# Mutating a minibinder against a penicillinase repressor

The target is the penicillinase repressor from Halobacteria, or possibly one domain of it.

Target sequence: MDKYHDEQLYDILSARAKWGLNEDVITDDQLYRIADAAGGDARLAIGILRTAAGKADRENHERITDDILLGAAKDARAQIKQKSLDSLTPHQRVVYDIVREHGPVGPSEIHERYSEAVDDPRTKRTVRAYLSKMTQYNLLEADGSSRDREYTAIDQPSPTLAE

Starting binder sequence: RKIFKYKKGEDAAKIIEEYFEELPNNEQGYEFRQEYAKMLKNGPTEEDFKKLQEEIKKALEEQQ

All structures and binding effects described here are computed predictions rather than measurements.

## Round 1: Y36N

Does the binder mutation Y36N favour binding or disfavour it?

Prediction: It strongly disfavours it, so the starting design remains the reference, meaning the best design so far. Binder Y36, in helix 2, rests against target R16. With asparagine there, the binder cannot be placed reliably on the target. A short amide probably cannot replace the broad surface that an aromatic ring offers an arginine.

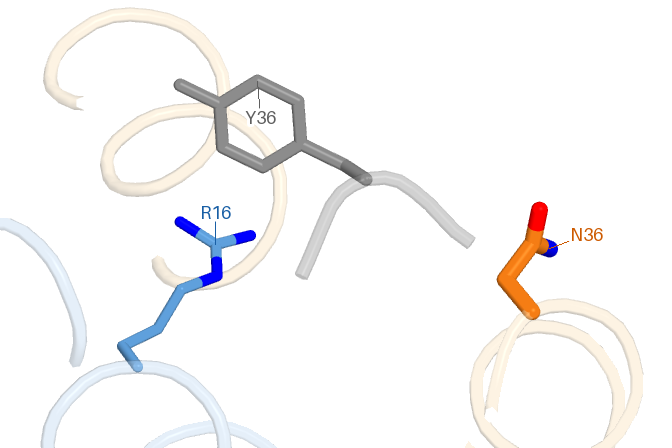
Y36N overlaid on the earlier pose near target R16, with the old side chain gray, the new one orange and the target's residues blue. Each close-up shows one of several predicted models, with close polar atoms joined by dashes; the description keeps to bonds found in a majority of the models.

## Round 2: P24I

Does the P24I variant outperform the reference in binding the target?

Prediction: No, it falls far short and is dropped. Binder P24, in the loop between helices 1 and 2, hydrogen-bonds through its backbone to target Y4. The variant has no dependable bound arrangement. Proline restricts the backbone, and the loop may need that restraint.

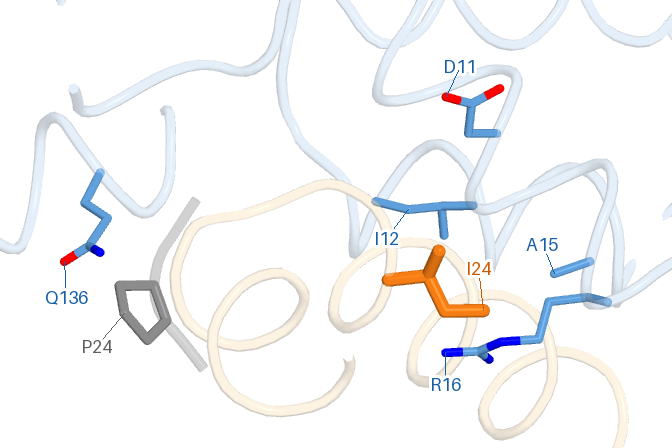
P24I overlaid on the earlier pose, with target D11, I12, A15, R16 and Q136.

## Round 3: N26H

For binding, is N26H an upgrade or a downgrade?

Prediction: A large downgrade, and the reference stands. Binder N26, in the same loop, also makes a backbone hydrogen bond to target Y4. With histidine, the binder's placement is uncertain. A backbone contact does not explain a side-chain preference, though asparagine may suit the loop's turn better.

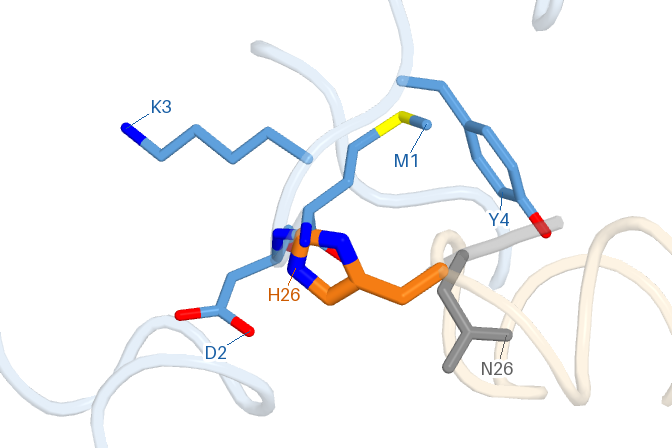
N26H overlaid on the earlier pose, with target M1, D2, K3 and Y4.

## Round 4: E18L

Is binding lower or higher after E18L?

Prediction: Much lower, so glutamate stays. Binder E18, in helix 1, forms a salt bridge with target R16 and touches target I46. Leucine cannot pair with a positive charge, which may be why the variant finds no convincing fit.

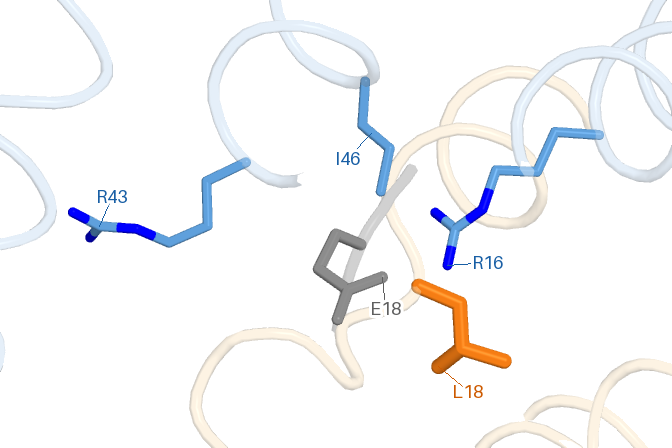
E18L with target R16, R43 and I46.

## Round 5: K2S

Does K2S favour binding or disfavour it?

Prediction: It favours it, and the variant becomes the reference. Lysine and serine at this position in the binder's opening loop make the same backbone hydrogen bond to target N22. Elsewhere, binder K7 and A13 now meet target W19, and binder E17 gains a salt bridge to target R16. Binder I3 loses target A56 and R63, and binder F4 loses target G54. The benefit may therefore come from a resettling of the interface.

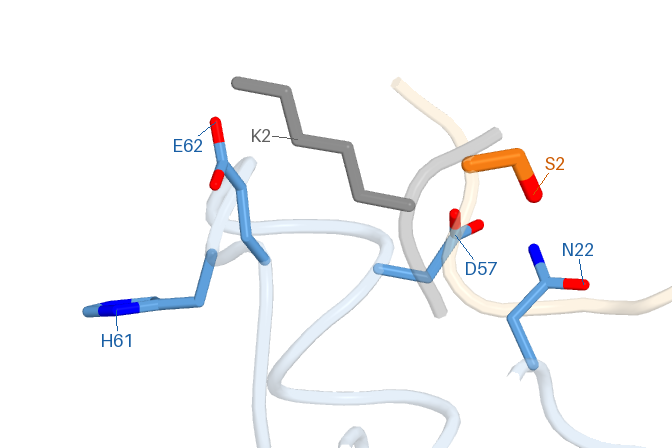
K2S with target N22, D57, H61 and E62.

## Round 6: Y30M

Does the Y30M variant bind better than the reference?

Prediction: Yes, and Y30M is carried forward with K2S. Binder Y30, in helix 2, touches target M1, Y4, Q8 and I12, with a backbone hydrogen bond to that Y4. Methionine keeps only the I12 contact, and binder R33 loses its hydrogen bond to target Y4.

In exchange, binder N25 hydrogen-bonds to the backbone of target R43, binder Q34 meets target I12, and binder K41 forms a salt bridge with target D11. A slimmer, flexible side chain may let its neighbours settle more favourably.

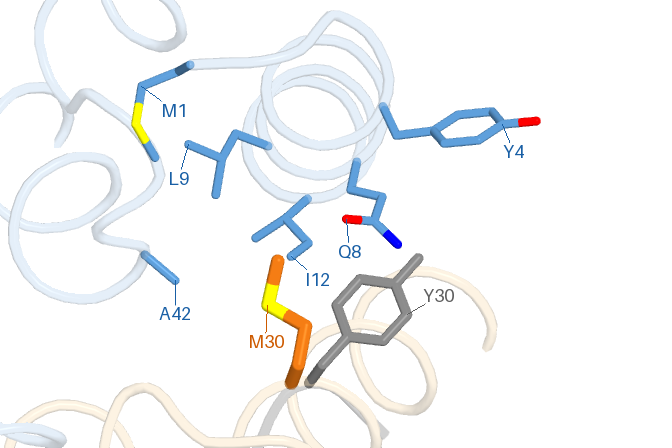
Y30M with target M1, Y4, Q8, L9, I12 and A42.

## Round 7: P24L

Is P24L an upgrade or a downgrade for binding?

Prediction: A steep downgrade, and it is discarded. In the current reference, binder P24 lies against target Y137. Leucine could offer a nonpolar surface too, yet no trustworthy complex emerges. As with isoleucine, losing proline's backbone restraint is a plausible cause.

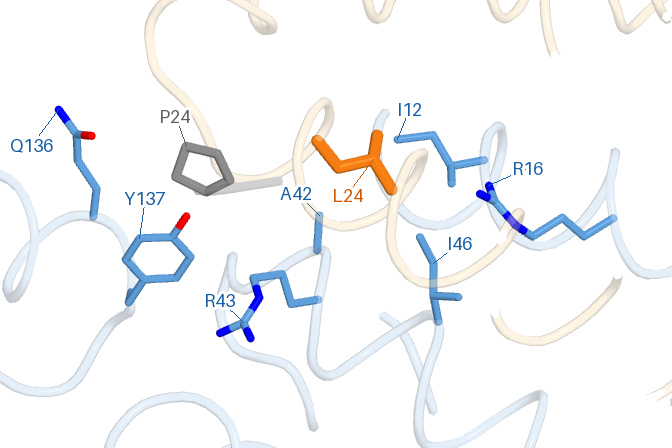
P24L overlaid on the earlier pose, with target residues including R43, Q136 and Y137.

## Round 8: K14Q

Does binding fall or rise after K14Q?

Prediction: Neither; it is essentially the same, and the reference is unchanged. Neither lysine nor glutamine at this site in binder helix 1 holds a lasting contact with the target, so removing the charge appears to cost little.

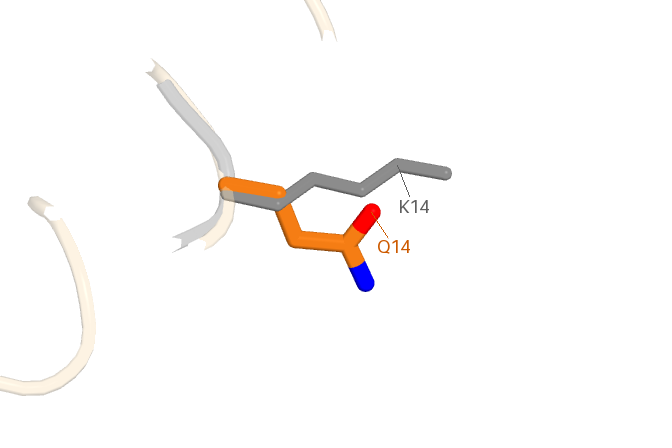
K14Q, with no target residue close enough to be drawn.

## Round 9: E21W

Does E21W favour binding or disfavour it?

Prediction: It disfavours it heavily and is not kept. Binder E21, in helix 1, forms salt bridges with target R50 and K83 and a backbone hydrogen bond to target R43. Tryptophan loses these bonds and instead leans on target R43, K83 and S84, while binder S2 gains a hydrogen bond to target D57. This positively charged patch seems to need an opposite charge more than a large ring.

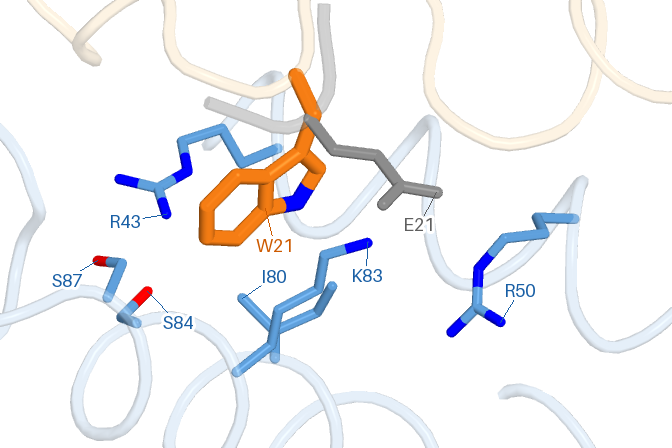
E21W with target R43, R50, I80, K83, S84 and S87.

## Round 10: P24L and R33A

Does the variant with both P24L and R33A outperform the reference in binding?

Prediction: No, it underperforms by a wide margin, and the pair is dropped. Binder L24 touches target Y137, as proline does. Binder R33, in helix 2, contacts target I12, A42 and I46 and lies near the like charge of target R43; alanine reaches only I12.

Hydrogen bonds disappear from binder E21, E22 and N25 to target R43, Y137 and D41, respectively. New ones link binder S2 and I3 to target D57, and binder F20 meets target R16. Since P24L alone fares so poorly, a disturbed loop is the likelier cause.

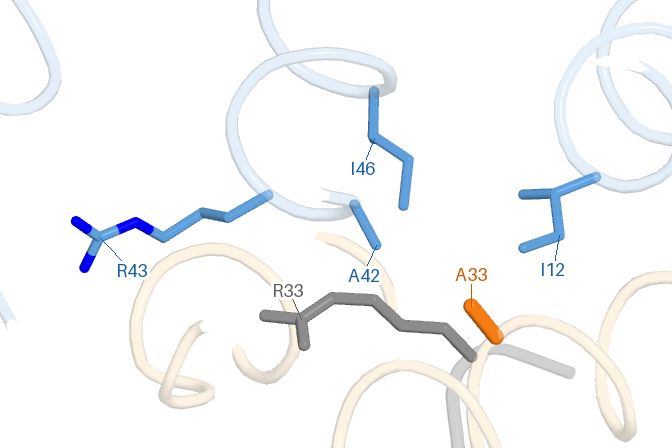
R33A with target I12, A42, R43 and I46.

## Round 11: Y6N and R33A

For binding, is Y6N together with R33A an upgrade or a downgrade?

Prediction: An upgrade, and both join K2S and Y30M in the reference. Binder position 6 has no persistent target contact before or after. Binder A33 again keeps target I12, gives up A42 and I46, and removes a positive charge from beside target R43.

Binder E10 gains a salt bridge to target R16, and binder E17 gains one to target R50 plus contact with target I46. Binder K7 leaves target W19, and binder N25 loses hydrogen bonds to target D41 and A42. Relief of charge repulsion may help, but neither mutation is tested alone, so the credit belongs to the pair.

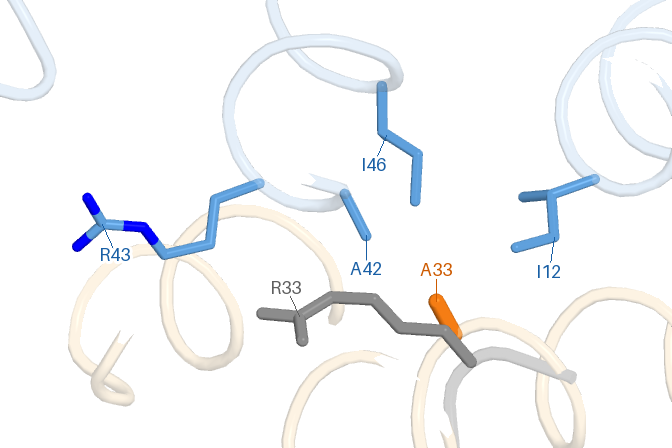
R33A beside target I12, A42, R43 and I46.

## Round 12: A33P

Is binding lower or higher after A33P?

Prediction: Far lower, so alanine stays. Binder A33 sits against target I12, whereas the proline variant cannot be positioned with confidence. Proline lacks the backbone amide hydrogen that a helix uses for bonding, and it probably distorts helix 2.

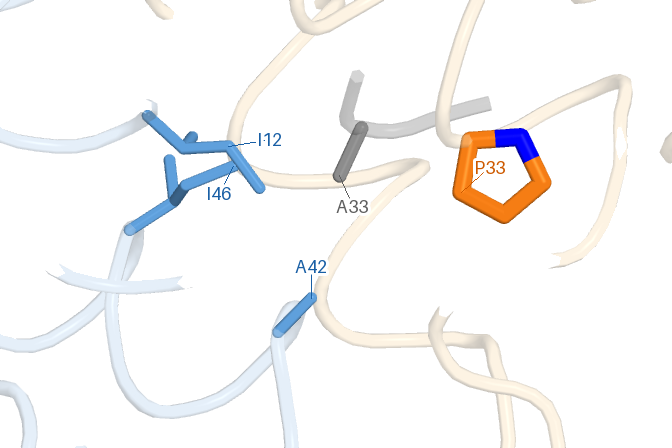
A33P overlaid on the earlier pose, with target I12, A42 and I46.

## Round 13: K14Q

On the current reference, does K14Q favour binding or disfavour it?

Prediction: Neither, it seems, and lysine is retained. Binder K14 now lies against target R50, and glutamine does likewise. Either side chain appears able to supply this contact, with or without a charge.

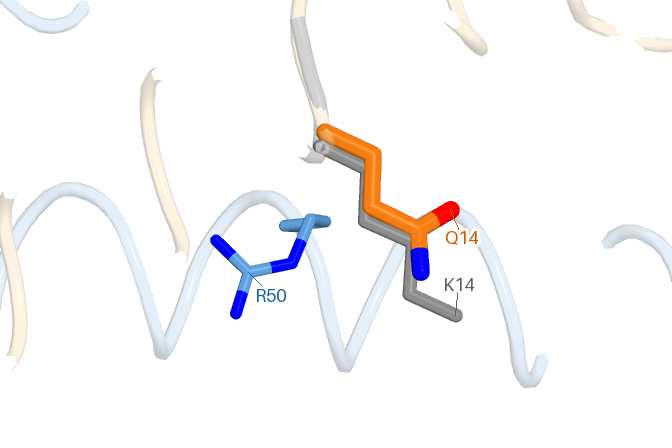
K14Q with target R50.

## Round 14: N25Q

Does the N25Q variant outperform the reference in binding?

Prediction: No, it is on par and is not adopted. Binder loop residue N25 touches target D41 and N138, hydrogen-bonds to the latter, and bonds backbone to backbone with target Q136. Glutamine keeps both hydrogen bonds and the D41 contact, trading close packing with N138 for a hydrogen bond to the backbone of target G40. The two amides seem to do much the same job.

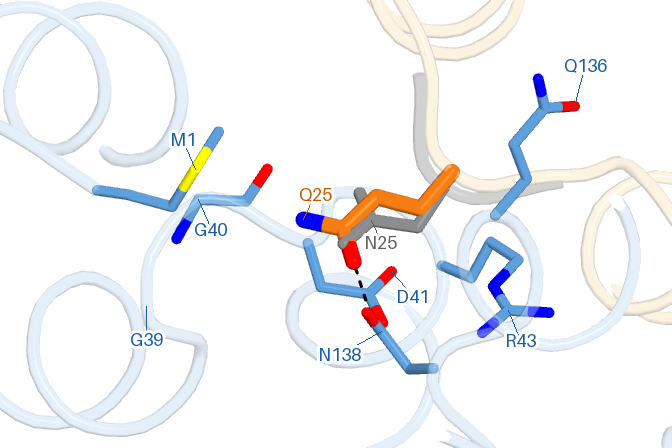
N25Q with target residues including G40, D41, Q136 and N138.

## Round 15: G9L and Q28V

Is G9L with Q28V an upgrade or a downgrade for binding?

Prediction: Neither; it is a sideways move, and the reference holds. Binder G9, in helix 1, only grazes target W19, while leucine makes fuller contact. Binder position 28, in helix 2, has no consistent target partner with either side chain. The added contact brings no evident net gain, although the mutations could offset each other.

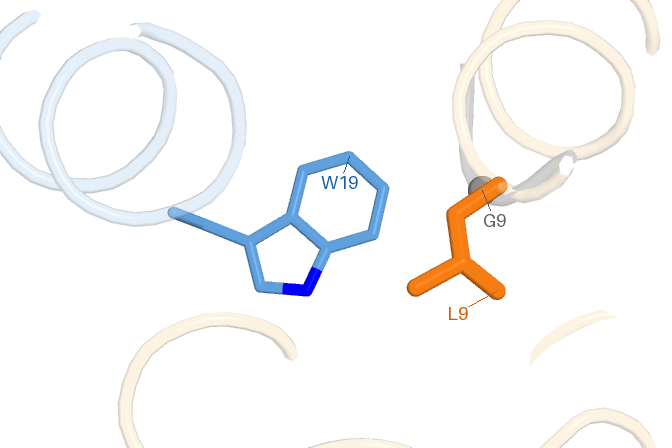
G9L with target W19.

## Round 16: S2Y

Is binding weaker or stronger after S2Y?

Prediction: About the same, so serine remains. Tyrosine at binder position 2 keeps the backbone hydrogen bond to target N22 but exchanges serine's hydrogen bond to target D57 for contact with target H61 and E62.

Binder R1 gains a backbone hydrogen bond to target N22, and binder I3 moves from target E62 to A56 and R63. Binder N25 and A33 lose their packing against target N138 and I12, respectively. These gains and losses apparently balance.

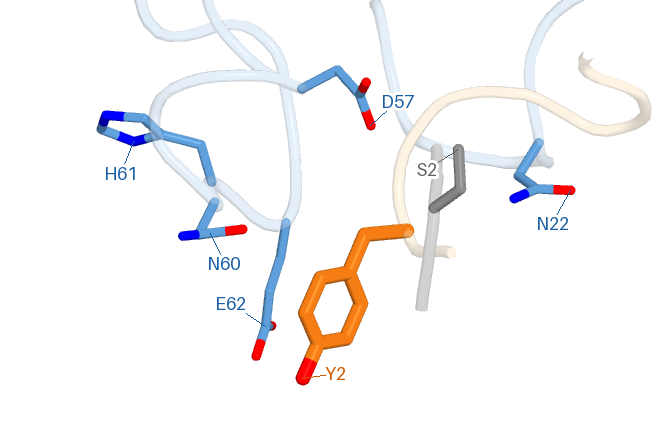
S2Y with target N22, D57, N60, H61 and E62.

## The final design

The best design overall is that of round 11, carrying K2S, Y6N, Y30M and R33A. It is predicted to bind far better than the starting design, and its interface is modelled with confidence.

Final binder sequence: RSIFKNKKGEDAAKIIEEYFEELPNNEQGMEFAQEYAKMLKNGPTEEDFKKLQEEIKKALEEQQ

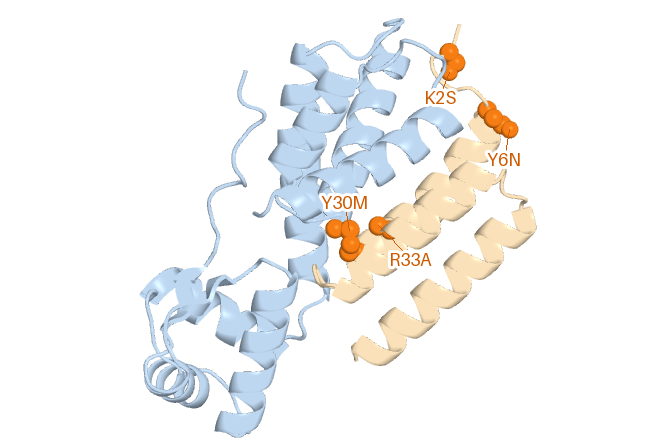
The whole final complex, with the target pale blue, the binder pale orange and the side chains that differ from the start as orange spheres.

## What does this target want from a binder?

The predictions favour acidic side chains on binder helix 1, where E10, E17 and E21 pair with the target's R16, R50 and K83. In the opening loop, binder positions 2, 3 and 5 make backbone hydrogen bonds to target N22 or G20, while nonpolar I3 and F4 cover the surface around target A53. At binder position 2, serine is preferred to lysine, and tyrosine does about as well as serine.

Between the binder's first two helices, the predictions favour proline at 24, either amide at 25, and asparagine over histidine at 26. On helix 2 they favour methionine at 30, near target L9 and A42, and tyrosine at 36, against target R16 and I46. Alanine at 33, against target I12, is favoured together with Y6N. Nonpolar binder A13, L40, P44 and F49 gather around target W19.

The changes to avoid, on these predictions, are hydrophobic replacements for binder E18 or E21, a small polar residue at 36, loss of the loop proline, and a proline within helix 2.